Interviewer: A histidine sits on a strand of RhuM, a protein from Bacteroidales, with a leucine beside it and a tyrosine nearby. That patch is the site for our nanobody.

The target is: MKRGIIIIENKTVSVTGNEVWMTATEIAGLFHAGVPAVNAAIKAVRKSDVLNDYEVCRYMRLENGLHADVYALEIIIPIAFRLNTYCTHVFRRWWKTEKYGRKL

The starting binder is: QVQLVESGGGLVQAGGSLRLSCAASGSTFGIRYMGWYRQAPGKQRDFLAVILTGGNTDYADSVKGRFTISRDNAKNTAYLQMNSLKVEDTAVYYCAATLGTDGDDYYWGQGTQVTVSS

Computed backbone of the complex, before any changes:
């Protein structure tokens, strides 16, 4: 199954596919942040969250044959609120607008 | 950094068995994944098996039932038991490891040759 990837181009946020599962490196690229900062944010979110880790974090075989940890939207959203970059600002505004527009 | 050393490769007859070992040394604290891959001449590197610290495993369909990965966490060593070997299993076998959630970065061994003769 092809996993969904979030992309930010200028001020436009889009998703490739239906179910988002992104590696830490892909999240770092999304938010234009360092991988160490993303990993620290992931750790902080998982420590403070009582959600089932299997629901929000998995390991998957990627297209290149390597396995990696992948993270669901439920992890990616809080990361956008913990990091301060132009792209996290764009993402937070998009997420607020989409949730409000779709009647949370 | 992490160094990986494969051993146990060699020449074996079709239908035979071979056991590969991969010893990790250096900054091995927190190695989360250890796995085995192979590459035949002119082909892409193929995934074979992976094992996590907790013991969960995944296998390529082509080797499921014939190959078994295991791990000794105390020794930071992974093993690949290969049974019912076929000529098509001939390749250089690589061990791989990653230290957890710091991205998709992998450490790789130098590889060990496995040659299966008919």
């Amino acid at each position: 199954m092809k996993r969904g990837i979030i992309i930010i181009e200028n001020k436009t946020v889009s998703v490739t596919g239906n179910e988002v599962w992104m590696t830490a490196t892909e999240i770092a690229g999304l938010f234009h942040a360092g991988v160490p900062a993303v990993n620290a944010a992931i750790k902080a979110v998982r420590k403070s969250d009582v959600l089932n880790d299997y629901e929000v974090c998995r390991y998957m075989r990627l297209e290149n044959g390597l396995h990696a940890d992948v993270y669901a939207l439920e992890i990616i959203i809080p990361i956008a609120f913990r990091l301060n970059t132009y792209c996290t600002h764009v993402f937070r505004r998009w997420w607020k607008t989409e949730k409000y527009g779709r009647k949370l | 950094q992490v160094q990986l050393v494969e051993s146990g490769g060699g020449l074996v007859q079709a239908g035979g068995s071979l056991r590969l070992s991969c010893a990790a040394s250096g900054s091995t604290f927190g190695i989360r994944y250890m796995g085995w891959y192979r590459q035949a001449p002119g082909k892409q590197r193929d995934f074979l098996a992976v094992i996590l610290t907790g013991g969960n495993t995944d296998y390529a369909d082509s080797v499921k039932g014939r190959f078994t990965i295991s791990r000794d966490n105390a020794k930071n060593t992974a093993y690949l038991q290969m049974n019912s070997l076929k000529v098509e299993d001939t390749a250089v076998y690589y061990c791989a490891a990653t230290l957890g959630t710091d991205g998709d970065d992998y450490y790789w061994g130098q590889g060990t040759q496995v040659t299966v003769s008919s």

With residues numbered sequentially along each chain, how do the two meet?

Designer: The structures and binding effects here all come from computation, with nothing measured. That histidine is the target's His67, and the binder's Tyr33, Phe47 and Val50 lie against it. The binder's Tyr37, Tyr106 and Trp108 gather around target Leu66, while its Arg32 and Asp58 form salt bridges with target Asp69 and Arg61, respectively. Each step makes one swap in the parent, meaning the best design so far.

Interviewer: Suppose Asp102→Gly goes into the binder's CDR3. What happens to binding?

Designer: It is predicted to improve greatly, and this becomes the parent. Asp102 has no stable contact, and glycine only grazes target Thr23, Thr25 and Ala68. The gain appears next door, where binder Thr101 now hydrogen-bonds through its backbone to target Thr25 and rests against Val35. Removing a charged side chain and freeing the backbone probably lets the loop settle closer.

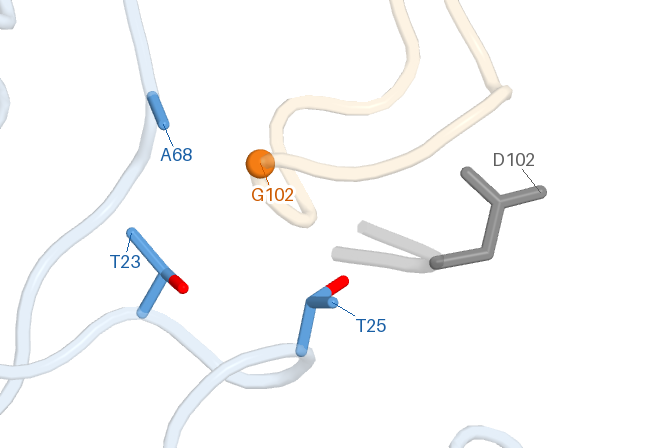
Asp102→Gly near target Thr23, Thr25 and Ala68, with the old binder laid onto the new pose, the old side chain gray, the new residue orange and target residues blue. Throughout, dashed lines are the polar contacts of just the one model drawn; the text counts only contacts that most of the models share.

Interviewer: How is binding affected by Tyr106→Leu, also in CDR3?

Designer: Very negatively, in the prediction. Tyrosine lies against target Leu66 and hydrogen-bonds to the backbone of His67. Leucine might seem a natural partner for another leucine, but the variant has no reliable docked arrangement, so contacts cannot tell us why it suffers. We keep the parent.

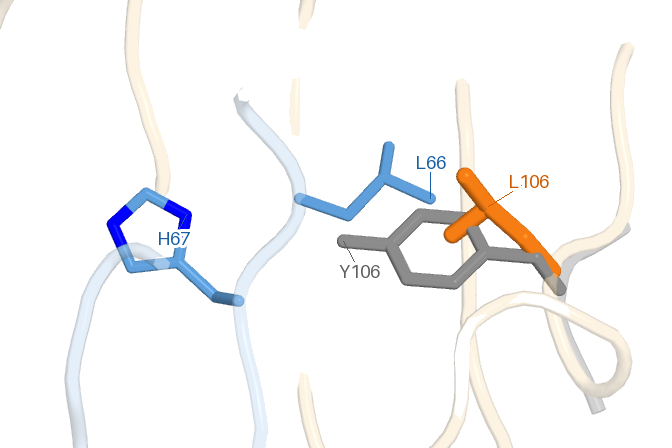
Tyr106→Leu laid onto the parent's pose, with target Leu66 and His67.

Interviewer: Would you class Tyr33→Asn, in CDR1, as affinity-enhancing, affinity-reducing or neutral?

Designer: Strongly affinity-reducing, as modelled. Tyrosine spans target Tyr59, His67, Ala68 and Asp69, hydrogen-bonding to the last two. Asparagine reaches only Tyr59, though it makes a hydrogen bond there. The binder shifts, its Arg32 stops packing against Asp69, and CDR3 loses backbone bonds to Asp69 and Thr25. A small polar group apparently cannot replace that broad ring.

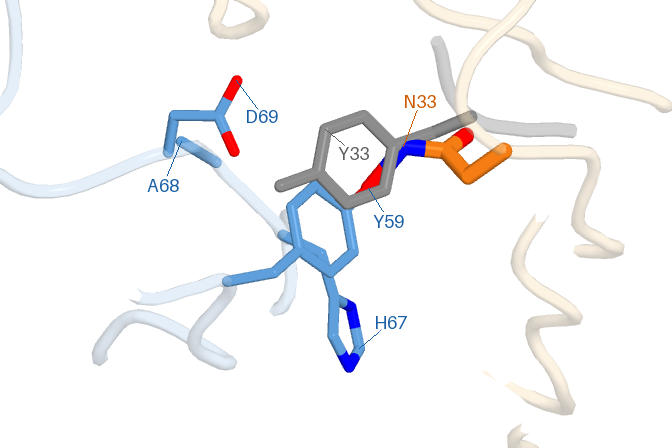
Tyr33→Asn with target Tyr59, His67, Ala68 and Asp69.

Interviewer: Estimate whether Gly100→Val in CDR3 improves, impairs or maintains binding.

Designer: It is expected to impair it. Gly100 makes a backbone-to-backbone hydrogen bond with target Asp69, whereas valine merely brushes Asn39. Binder Asp58 gains contact with His67, but Thr101 and Gly103 each lose a backbone bond to target Thr25. A side chain here probably disturbs the loop's fit.

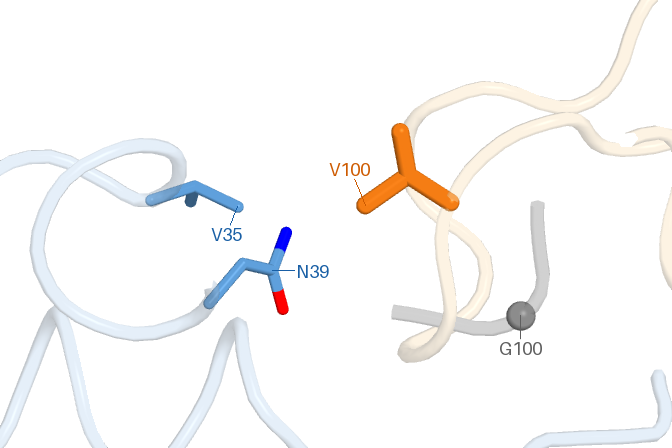
Gly100→Val with target Val35 and Asn39, the old binder laid onto the new pose.

Interviewer: Should I prioritize Asn56→Glu in CDR2?

Designer: No particular reason to, since predicted binding is about the same. Both side chains rest against target Tyr59, and the added negative charge finds no new partner. The parent keeps asparagine.

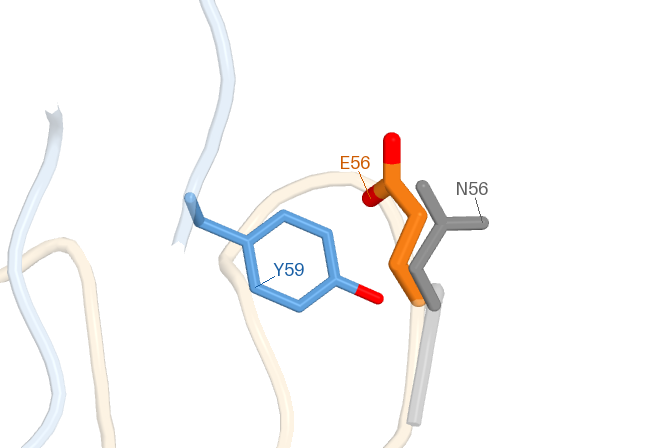
Asn56→Glu beside target Tyr59.

Interviewer: What would happen with Tyr33→Leu?

Designer: Predicted binding weakens. Leucine holds on to target His67 but gives up Tyr59, Ala68 and Asp69. It is hydrophobic, yet its branched shape seems unable to cover the surface that a flat ring does.

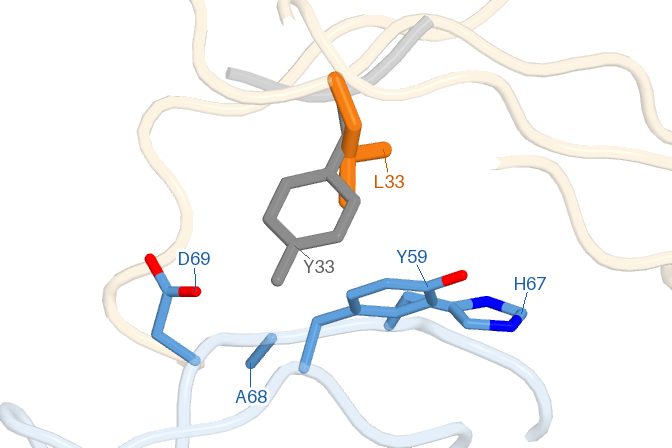
Tyr33→Leu with target Tyr59, His67, Ala68 and Asp69.

Interviewer: How does Gly102→Ala affect binding?

Designer: Negatively, by the prediction. Alanine still skims target Thr25 and Ala68, but binder Gly100 loses its backbone bond to Asp69, and Thr101 its backbone bonds to Thr25. Even a methyl group appears to interfere, which suggests that glycine offers more than freedom from aspartate's charge.

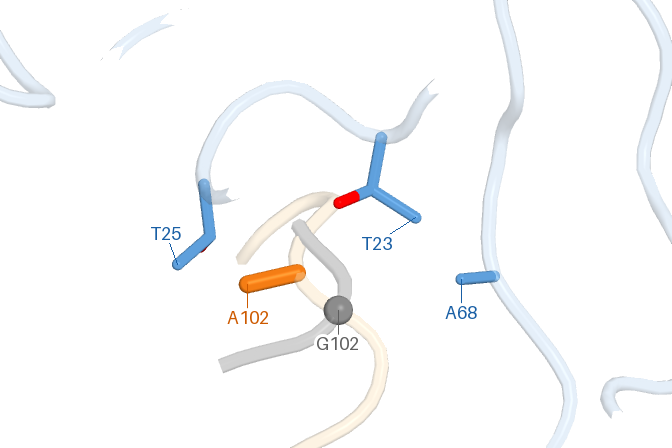
Gly102→Ala near target Thr23, Thr25 and Ala68.

Interviewer: How would you classify Tyr33→Val?

Designer: As sharply affinity-reducing, computationally. Where tyrosine bridges target Tyr59 and the stretch from His67 to Asp69, valine yields no dependable pose to inspect. My inference is that it is too short to span them.

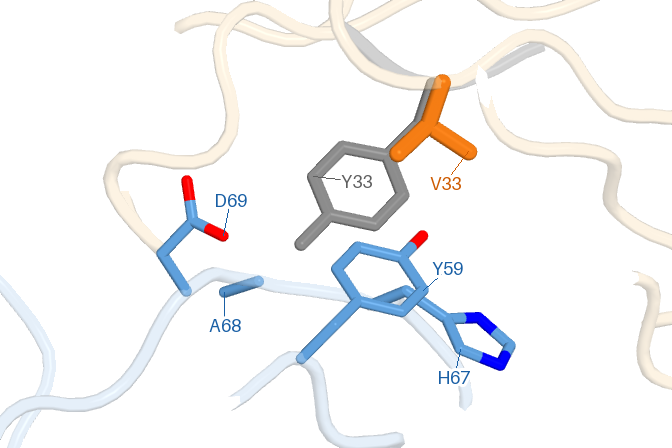
Tyr33→Val with target Tyr59, His67, Ala68 and Asp69.

Interviewer: What is your estimate for Asn56→Gln?

Designer: It is predicted to maintain binding. Glutamine carries the same amide one carbon farther out and leans on target Tyr59 just as asparagine does. The extra reach adds nothing evident, so the parent stands.

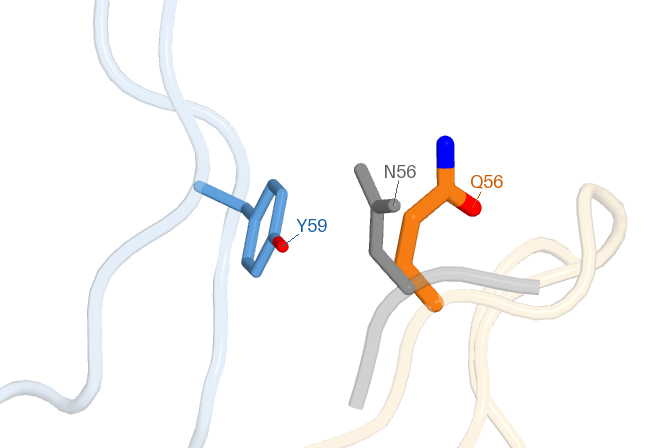
Asn56→Gln beside target Tyr59.

Interviewer: Does Asn56→Gly deserve priority?

Designer: Not especially, as computed binding hardly changes. Removing the side chain leaves only a glancing touch on target Tyr59, so that contact probably contributes little. We stay with asparagine.

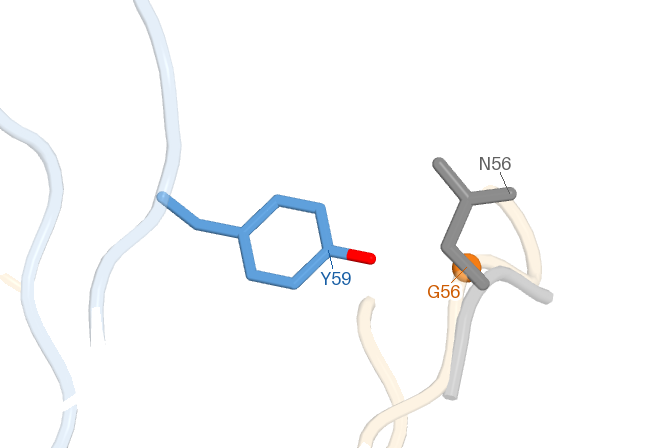
Asn56→Gly beside target Tyr59.

Interviewer: Suppose we introduce Thr101→Met in CDR3. What then?

Designer: Little change is predicted, and threonine stays. Methionine preserves both the backbone hydrogen bonds to target Thr25 and the packing against Val35. Those bonds use the main chain, which may explain why two such different side chains can serve.

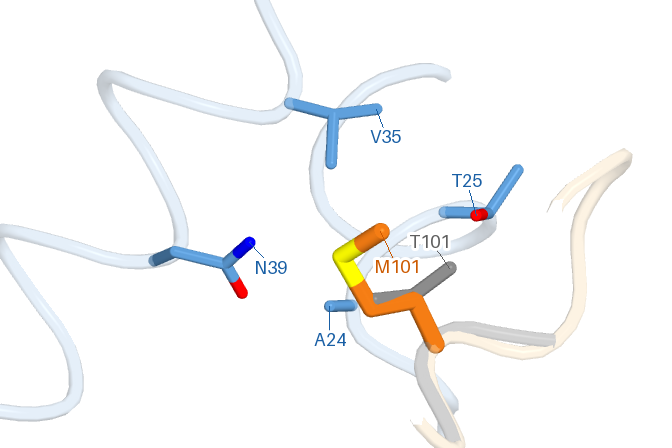
Thr101→Met with target Ala24, Thr25, Val35 and Asn39.

Interviewer: How is binding affected by Gly102→Pro?

Designer: It is expected to fall steeply. Glycine sits lightly against target Thr23, Thr25 and Ala68, while the proline variant finds no convincing placement. Proline adds bulk and locks the backbone. Together with aspartate and alanine, it suggests that this spot needs glycine's smallness or flexibility.

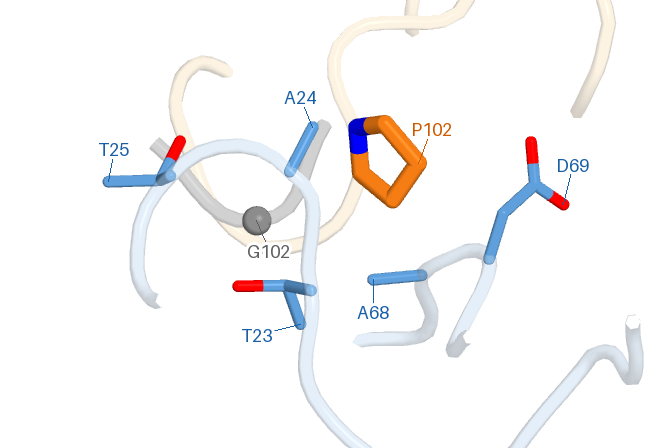
Gly102→Pro laid onto the parent's pose, with target Thr23, Ala24, Thr25, Ala68 and Asp69.

Interviewer: Which class does Thr57→Arg, in CDR2, fall into?

Designer: Neutral, as predicted. Either residue makes only passing contact with target Tyr59. Arginine's length and positive charge seem to have nothing to engage at this edge of the interface, and the swap is not kept.

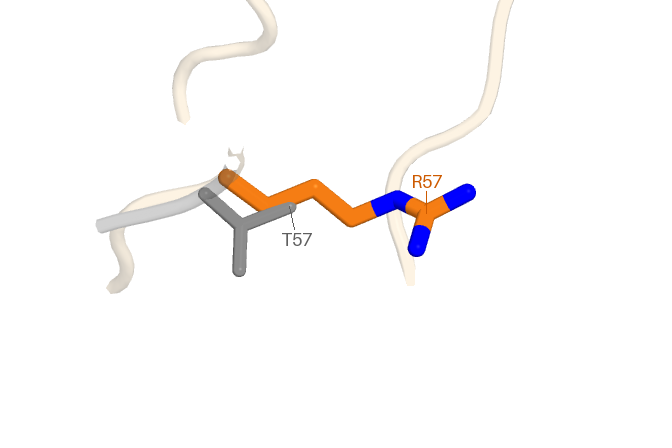
Thr57→Arg, with no target residue close enough to be drawn.

Interviewer: Would you estimate that Tyr33→Phe improves, impairs or maintains binding?

Designer: It improves predicted binding and becomes the new parent. Phenylalanine still covers target Tyr59, His67, Ala68 and Asp69, although tyrosine's hydrogen bonds are gone. Alongside asparagine, leucine and valine, that points to the aromatic ring as the feature that matters. Perhaps the hydroxyl's bonds never repay the cost of taking it out of water, but the contacts alone don't explain the gain.

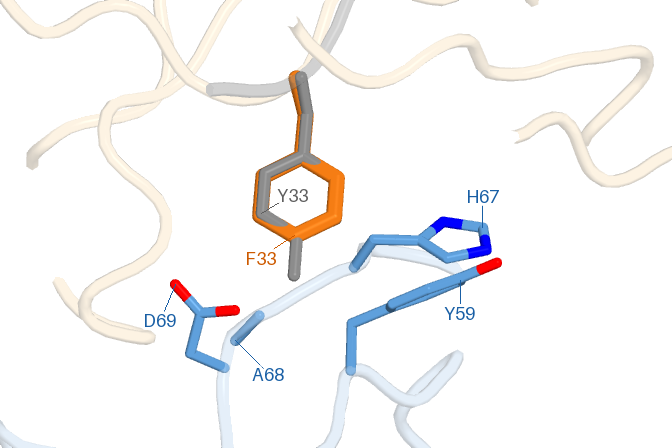
Tyr33→Phe with target Tyr59, His67, Ala68 and Asp69.

Interviewer: Should I prioritize Tyr106→Gln?

Designer: Yes, computed binding rises, and this swap joins Gly102 and Phe33 in the parent. Glutamine stays against target Leu66 and drops the hydrogen bond to the His67 backbone, so neither that bond nor a ring is essential here. A flexible, polar-tipped chain may suit the spot better than leucine, though leucine was tried in a parent that still had Tyr33. No new contact accounts for the improvement.

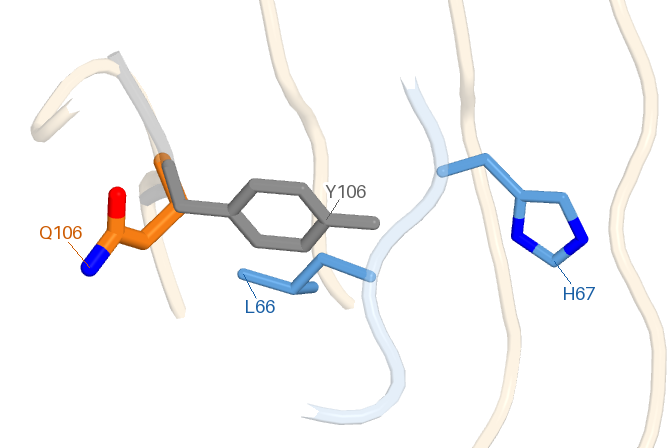
Tyr106→Gln with target Leu66 and His67.

Interviewer: What would Gly100→Leu do in this parent?

Designer: It would weaken modelled binding severely. Glycine's backbone pairs with that of target Asp69, but with leucine no trustworthy pose emerges. As with valine, I infer that the loop cannot accommodate a side chain while lying so close.

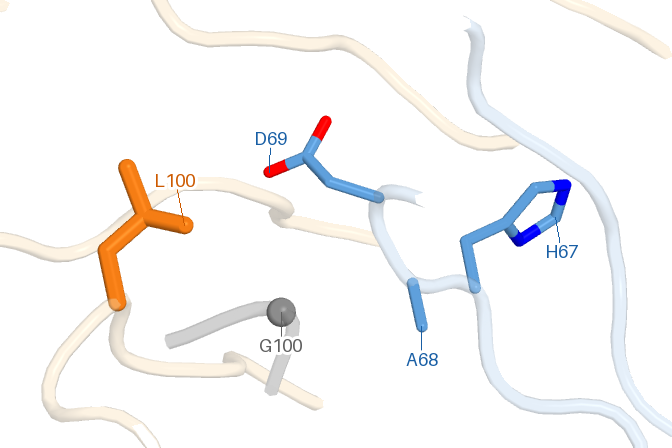
Gly100→Leu laid onto the parent's pose, with target His67, Ala68 and Asp69.

Interviewer: And how does Gly100→Glu affect binding?

Designer: Very negatively, according to the prediction. The backbone bond to target Asp69 disappears, glutamate makes no lasting contact, and binder Thr101 and Gly103 lose hydrogen bonds to Thr25. Repulsion from Asp69 may contribute, but uncharged valine and leucine also fare poorly, so the loss of glycine is the likelier common cause.

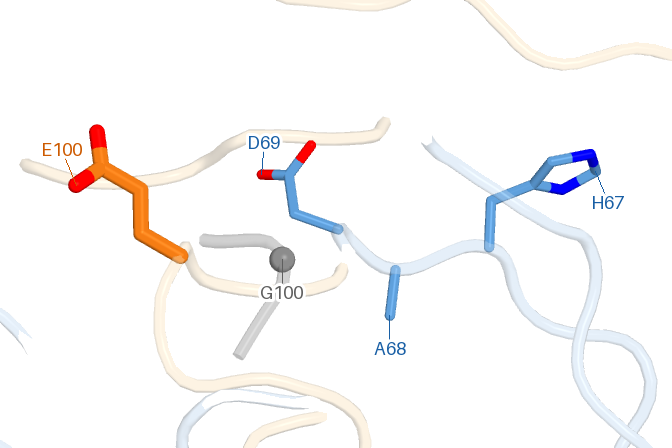
Gly100→Glu with target His67, Ala68 and Asp69.

Interviewer: Which design comes out best overall?

Designer: The one carrying Asp102→Gly, Tyr33→Phe and Tyr106→Gln. It is predicted to bind far better than the starting binder, with a confidently modelled interface.

Its sequence is: QVQLVESGGGLVQAGGSLRLSCAASGSTFGIRFMGWYRQAPGKQRDFLAVILTGGNTDYADSVKGRFTISRDNAKNTAYLQMNSLKVEDTAVYYCAATLGTGGDDQYWGQGTQVTVSS

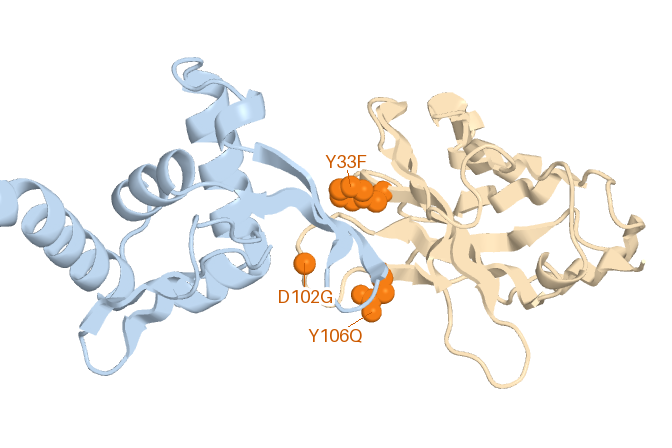
The whole final complex, with the target pale blue, the binder pale orange and the side chains that differ from the start as orange spheres.

Interviewer: So what does this target want from a binder?

Designer: The predictions favor an aromatic ring at binder position 33, with phenylalanine the best of those tried, spread across target Tyr59, His67, Ala68 and Asp69. They also favor glycine at binder positions 100 and 102, apparently so that the CDR3 backbone can hydrogen-bond to target Asp69 and Thr25. Between them, threonine or methionine can pack against target Val35. At binder position 106, glutamine is preferred beside target Leu66.

The binder's Tyr37 and Trp108 also meet Leu66, its Phe47 and Val50 meet His67, its Leu52 meets Tyr59, and its Arg32 pairs with Asp69, though no swap tests these. Binder positions 56 and 57 look tolerant and offer no predicted gain. The changes to avoid are smaller, nonaromatic residues at 33, leucine at 106, and side chains at 100 or 102, where the loop seems to need its backbone close to the target.